# Side-chain swaps in a minibinder against a GIY-YIG nuclease family protein

The target was a GIY-YIG nuclease family protein from *Roseivirga pacifica*.

Target sequence: MFFVYVLVSKVDLSTYVGFTSDLEARLKRHNAGETKSLRSKIPLVIAYYEAYRTQEMAIAREQELKKNRSAKERLFNRIFPNGPFV

Starting binder: QESNAELIRRILIYLMRRARSASGSEAERIQRAMKELRRILREGPGDPALIERRFQEFARNPEFAPLFGVPGSIASLRALMAAQ

Computed backbone of the complex, before any changes:
């Protein structure tokens, strides 16, 4: 299984979309500072994920959420009806 | 009990909600305001004086102050958020 996930920063409430085959391991690496662009935003939490059978499916979905503003907004309005959690 | 950092996060949630129905130059101004507020939070962890100073600058900034319709001060923004 391959996962497309959404993180929320507890520092500034910004979001990050990624994909992985192992959610727990990936979250630990992000919070250990291994993703340079996210270091100032630690701690991060998983707010949402989707599971796909193939890596190609997960990559396509990740790219859709990164490239298509309407797709991202539609998802975020559904999973964050009052904004990222407080 | 509410710190300036916590107040800034509440303002971010407020702006995110407004952004859902905003368009044109108002939407762009909201996005710039959120970008600056996030920057304050990222650069100031463990430094309440730095957060306060930059938040005061944000509150007084003529680009952002009109978004809130209140005097350009932290106290006015705190009162506005308490009324939400």
């Amino acid at each position: 299984m391959f996962f497309v996930y959404v993180l929320v920063s507890k520092v500034d409430l910004s979001t990050y979309v990624g994909f992985t085959s192992d959610l727990e391991a990936r979250l630990k690496r992000h919070n250990a500072g291994e993703t340079k662009s996210l270091r100032s935003k630690i701690p991060l939490v998983i707010a949402y994920y989707e599971a796909y059978r193939t890596q190609e499916m997960a990559i396509a979905r990740e790219q859709e959420l990164k490239k298509n503003r309407s797709a991202k907004e539609r998802l975020f309005n559904r999973i964050f009806p009052n904004g990222p959690f407080v | 009990q509410e710190s300036n950092a916590e107040l800034i996060r509440r303002i971010l949630i407020y702006l995110m909600r407004r952004a859902r129905s905003a368009s044109g130059s108002e939407a762009e101004r909201i996005q710039r305001a959120m970008k600056e507020l996030r920057r304050i939070l990222r650069e100031g962890p463990g430094d309440p004086a730095l957060i306060e100073r930059r938040f005061q600058e944000f509150a007084r900034n003529p680009e952002f102050a009109p978004l809130f319709g209140v005097p350009g001060s932290i106290a006015s923004l705190r009162a506005l958020m308490a009324a939400q």

All structures and binding effects described here were computed, and none was measured in an experiment.

## R38G

Binder Arg38, in helix 2, hydrogen-bonded to the backbone of target Asp12 and lay against Asp12 and Ser14. Judged against the starting design, the first incumbent, R38G greatly diminished predicted binding. No reliable complex emerged. Glycine probably both sacrificed those contacts and loosened the helix.

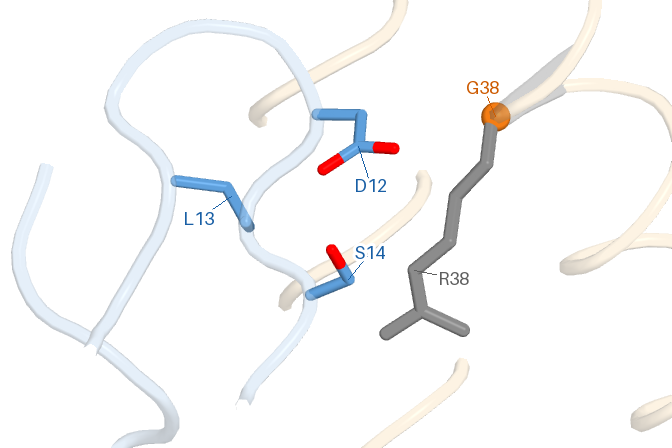
R38G overlaid on the incumbent's pose, with the old side chain gray, the new residue orange, and target Asp12, Leu13 and Ser14 blue. These views use one predicted model apiece and draw its polar contacts as dashes; the text counts only contacts that most of the models share.

## R9V and R42F

Binder Arg9, in helix 1, hydrogen-bonded to the target backbone at Lys10 and Val11 and touched Leu13. Binder Arg42, in helix 2, formed a salt bridge with target Asp12 and met Ser40 and Lys41. With both swaps, affinity was predicted to fall sharply. The binder's placement became uncertain, plausibly because hydrophobic side chains could not supply the polar bonds.

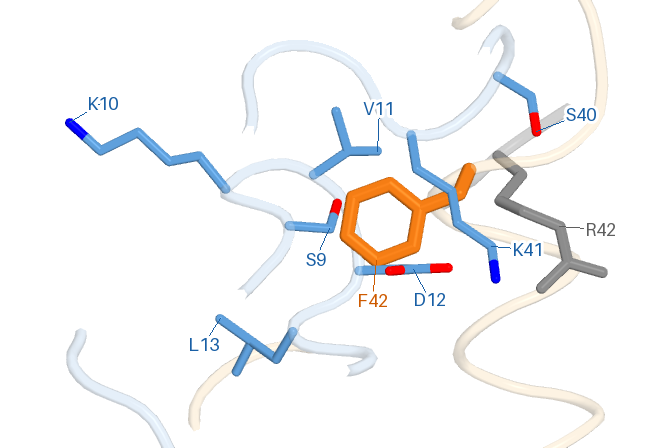
R42F overlaid on the incumbent's pose, near target Asp12, Ser40 and Lys41.

## R9G and R17L

In helix 1, binder Arg9 held the target backbone at Lys10 and Val11, while binder Arg17 rested against target Asn82. R9G with R17L sent predicted binding far below the incumbent's. No dependable pose remained. Losing the Arg9 hydrogen bonds was a possible cause, though neither swap was tested alone.

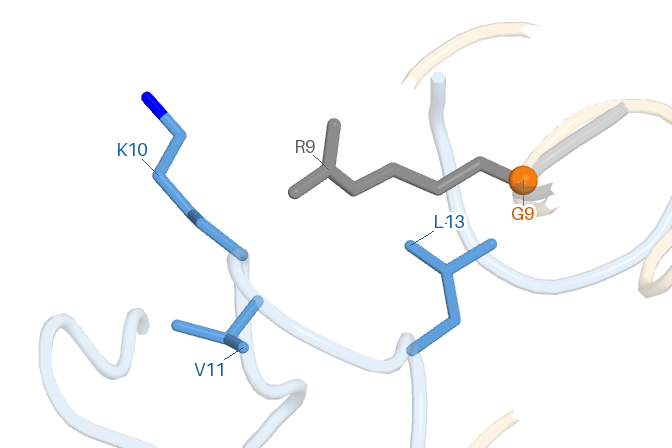
R9G overlaid on the incumbent's pose, near target Lys10, Val11 and Leu13.

## R17L and R38Q

This variant replaced binder Arg17, beside target Asn82, and binder Arg38, beside target Asp12 and Ser14. Of the two designs, the better predicted binder was the variant, which became the incumbent.

Leu17 still touched Asn82, and Gln38 kept the hydrogen bond to the Asp12 backbone while giving up Ser14. Neither site seemed to need a positive charge, but the contacts did not explain the gain. The tolerance for Leu17 also pointed to R9G as the previous variant's problem.

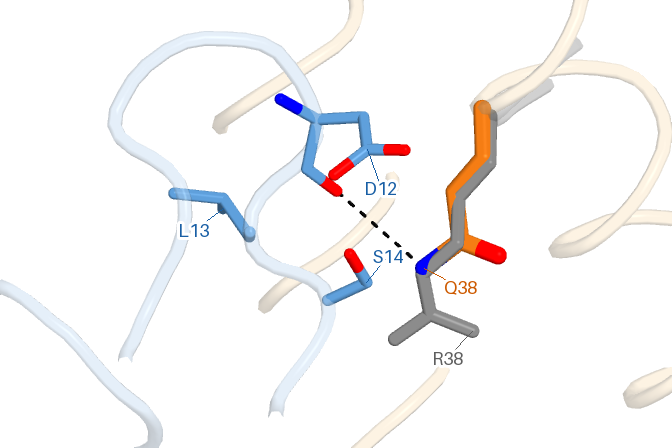
R38Q with target Asp12, Leu13 and Ser14.

## L12Y and L17D

Binder Leu12, in helix 1, only grazed target Asp12 and Leu13, and binder Leu17 touched target Asn82. Relative to the incumbent, L12Y with L17D gave much weaker modelled binding, with no trustworthy pose. Tyrosine may have crowded its neighbours, or aspartate, a poor helix former, may have unsettled helix 1.

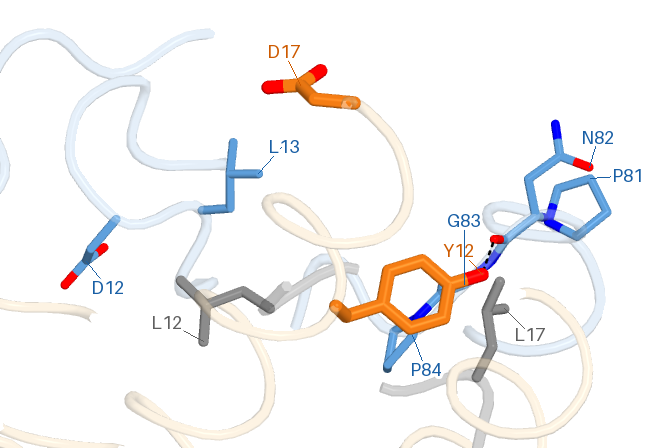
L12Y and L17D with target Asp12, Leu13 and Asn82.

## Q38R and R42S

Binder Gln38 bonded to the backbone of target Asp12, and binder Arg42 paired with its charge. When the binder carried Q38R and R42S, its expected affinity dropped steeply, and it could not be docked with confidence. Since the starting design had accommodated Arg38, the lost salt bridge was the likelier cause.

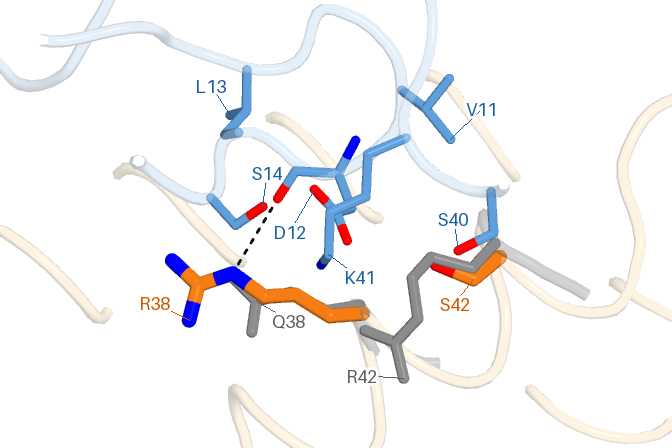
Q38R and R42S with target Asp12, Ser14, Ser40 and Lys41.

## M16F and L41V

Binder Met16, in helix 1, lay against target Leu13 and Pro84, and binder Leu41, in helix 2, against target Val11 and Asp12. M16F with L41V took computed binding far below the incumbent's and left the complex ill defined. Both swaps preserved hydrophobicity, so shape probably mattered: phenylalanine was bulkier and stiffer, and valine had less reach.

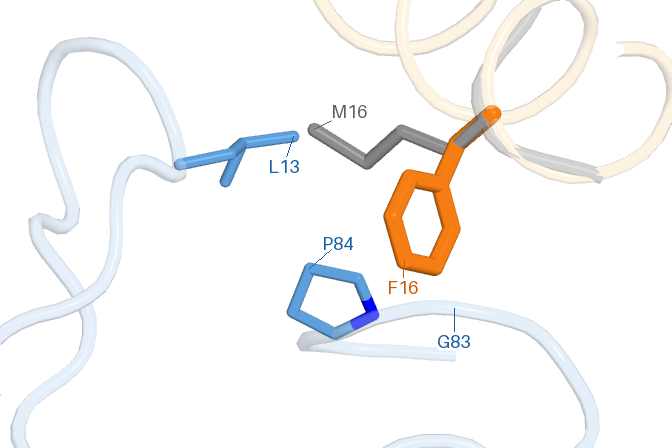
M16F overlaid on the incumbent's pose, near target Leu13, Gly83 and Pro84.

## L12F and R20M

Binder Leu12 skimmed target Asp12 and Leu13. Binder Arg20, also in helix 1, hydrogen-bonded to target Asn77 and the backbone of Phe80 and Pro81. Between this variant and the incumbent, the predictions favored the incumbent by far. No convincing pose was found. Methionine's inability to donate those bonds was a likely reason, although the ring at position 12 could also have interfered.

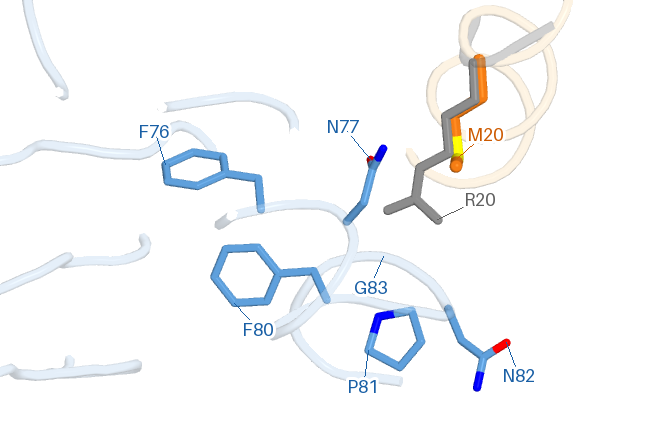
R20M overlaid on the incumbent's pose, near target Asn77, Phe80 and Pro81.

## I13V and P45Q

Binder Ile13, in helix 1, touched target Leu13 and Val86, whereas binder Pro45, in a loop, had no lasting target contact. Judged against the incumbent, I13V with P45Q improved predicted binding, and both swaps were carried forward.

Val13 now met target Phe85. Gln45 reached target Val11 and hydrogen-bonded to the backbone of Ser40. Recruiting the loop into the interface may have helped, but its effect could not be separated from that of I13V.

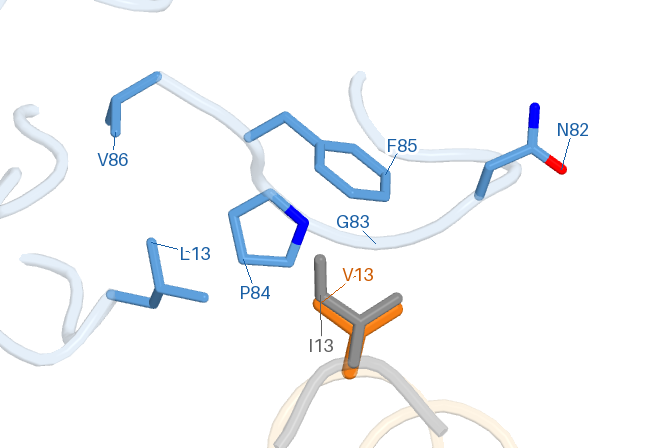
I13V with target Leu13, Phe85 and Val86.

## L41K and R42K

Binder Leu41 sat against target Val11 and Asp12, and binder Arg42 made the salt bridge to Asp12. With lysine at both positions, affinity was expected to fall a long way. The model settled on no reliable arrangement. Lys41 may have put charge into a hydrophobic contact, or Lys42 may have lacked arginine's hydrogen-bonding geometry.

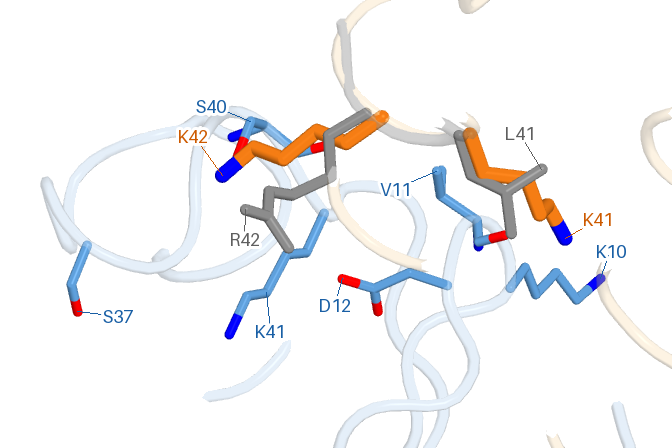
L41K and R42K overlaid on the incumbent's pose, near target Val11, Asp12 and Ser40.

## L12Y and Q45M

Binder Leu12 brushed target Asp12, while binder Gln45 touched target Val11 and bonded to the Ser40 backbone. L12Y with Q45M left predicted binding far down on the incumbent's, and the pose uncertain. Methionine could not reproduce glutamine's side-chain hydrogen bonding. However, earlier designs had docked without Gln45, which cast more suspicion on tyrosine.

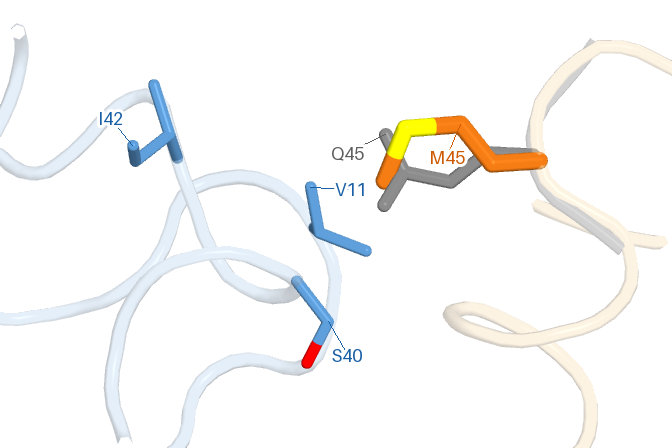
Q45M overlaid on the incumbent's pose, near target Val11, Ser40 and Ile42.

## L17E and R42W

Binder Leu17 contacted target Asn82, and binder Arg42 contacted target Asp12, Ser40 and Lys41. Of the variant and the incumbent, the much better modelled binder was the incumbent. The variant had no credible docking position. Tryptophan could not form the salt bridge, a plausible cause, though the acid at position 17 may have contributed.

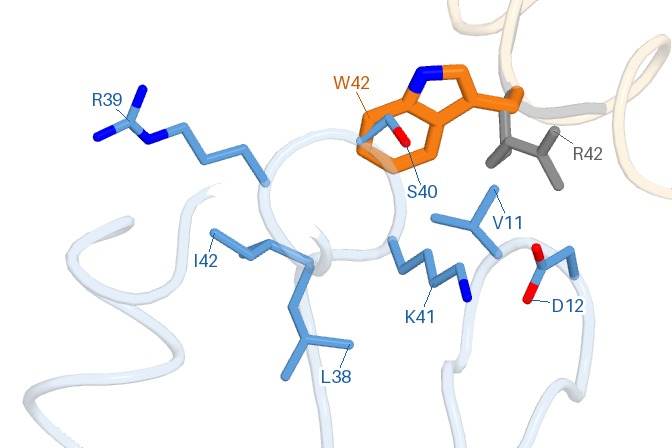
R42W overlaid on the incumbent's pose, near target Asp12, Ser40 and Lys41.

## R9Q and L17F

Binder Arg9 bonded to the target backbone at Lys10 and Val11 and touched Leu13, while binder Leu17 met target Asn82. Compared with the incumbent, R9Q with L17F greatly reduced predicted binding.

Gln9 nevertheless kept arginine's contacts and added target Val86, and Phe17 still met Asn82. The losses lay elsewhere: binder Met16 left target Leu13, and binder Arg20 lost its packing against target Asn77 and its bond to the Pro81 backbone. One or both swaps may have shifted helix 1, so that intact local contacts concealed a poorer overall fit.

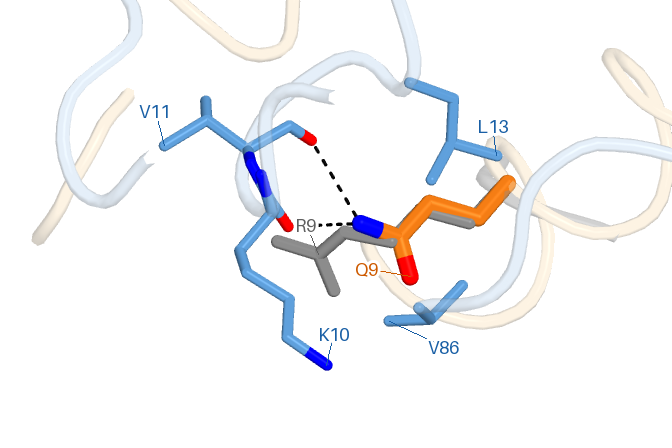
R9Q with target Lys10, Val11, Leu13 and Val86.

## M16E and R20H

Binder Met16 rested on target Leu13 and Pro84, and binder Arg20 bonded to target Asn77, Phe80 and Pro81. Once the binder carried M16E and R20H, its computed affinity plunged, and no firm pose survived. Glutamate probably suited the nonpolar patch poorly, and histidine may have been too short to replace arginine.

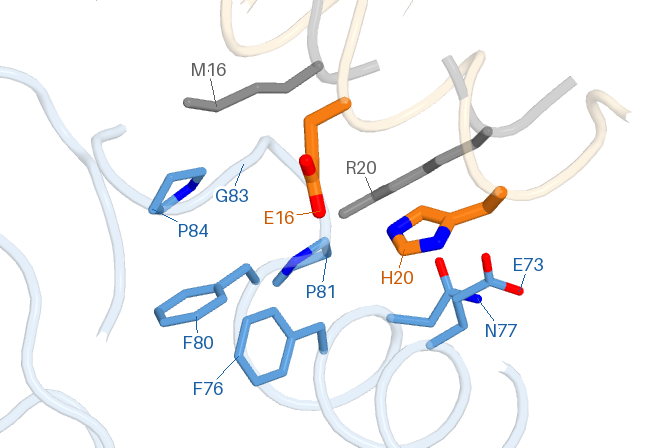
M16E and R20H with target Asn77, Phe80, Pro81 and Pro84.

## L17M

Binder Leu17 lay against Asn82 in a target loop. L17M alone moved predicted binding up from the incumbent's, and the swap was kept. Met17 touched the same residue, so the contacts offered no explanation. Its flexible, unbranched chain may simply have fitted the loop better.

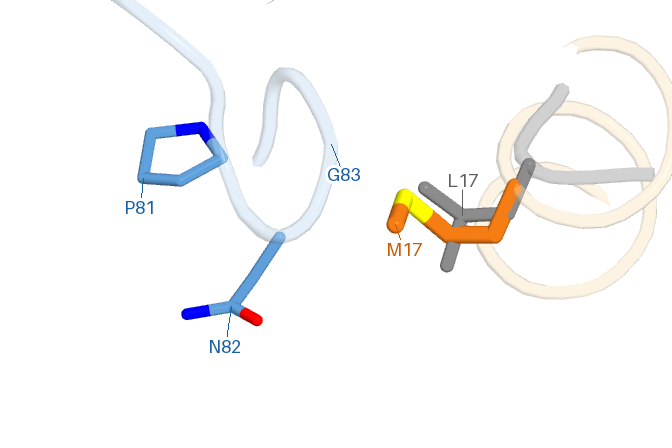
L17M with target Pro81, Asn82 and Gly83.

## M16H

Binder Met16 spanned target Leu13 and Pro84. Of the incumbent and the M16H variant, the incumbent was predicted to bind far better. The variant could not be placed reliably, perhaps because a rigid, polar ring matched these nonpolar partners badly.

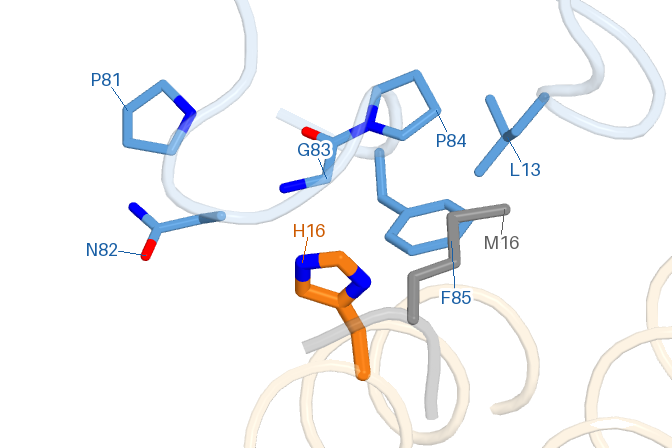
M16H with target Leu13 and Pro84.

## M16V

This swap put valine in place of binder Met16, between target Leu13 and Pro84. Judged against the incumbent, M16V diminished predicted binding. Val16 retained Pro84 but lost Leu13, suggesting that it had suitable chemistry but too little reach.

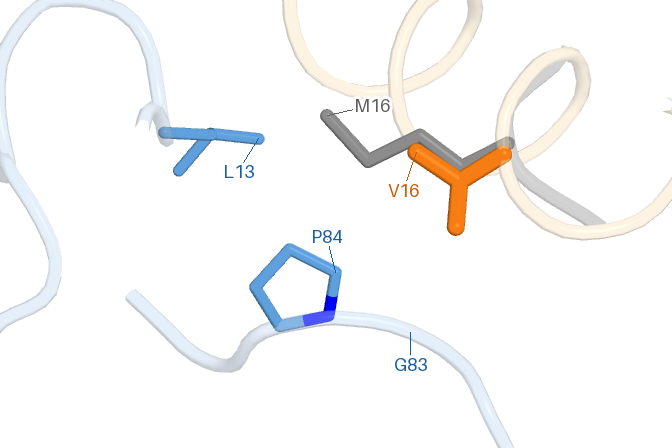
M16V with target Leu13, Gly83 and Pro84.

## The resulting design

The best design carried I13V, R17M (by way of leucine), R38Q and P45Q. It was predicted to bind far better than the start, with a confidently modelled interface.

Final binder: QESNAELIRRILVYLMMRARSASGSEAERIQRAMKELQRILREGQGDPALIERRFQEFARNPEFAPLFGVPGSIASLRALMAAQ

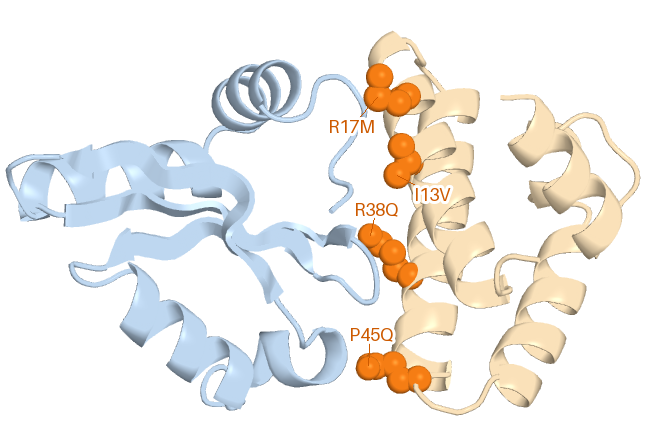
The final complex, with the target pale blue, the binder pale orange and the side chains changed from the start as orange spheres.

## What the target wanted from a binder

On binder helix 1, the predictions favored Arg9 bonding to the target backbone at Lys10 and Val11, and Arg20 bonding to target Asn77, Phe80 and Pro81. Between them they preferred long, flexible, nonpolar side chains: Met16 against target Leu13 and Pro84, and Met17 against target Asn82. Val13 was accepted but had no clear contact in the final interface.

On helix 2 and the following loop, they favored binder Gln38 as a hydrogen-bond partner for the backbone of target Asp12, Arg42 for the salt bridge to that residue, hydrophobic Leu41 against target Val11, and polar Gln45 reaching the backbone of target Ser40.

Single swaps argued against glycine at binder position 38 and histidine or valine at 16. Paired swaps argued, less decisively, against aromatic rings at 12, acids at 16 or 17, and replacing Arg9, Arg20, Leu41 or Arg42.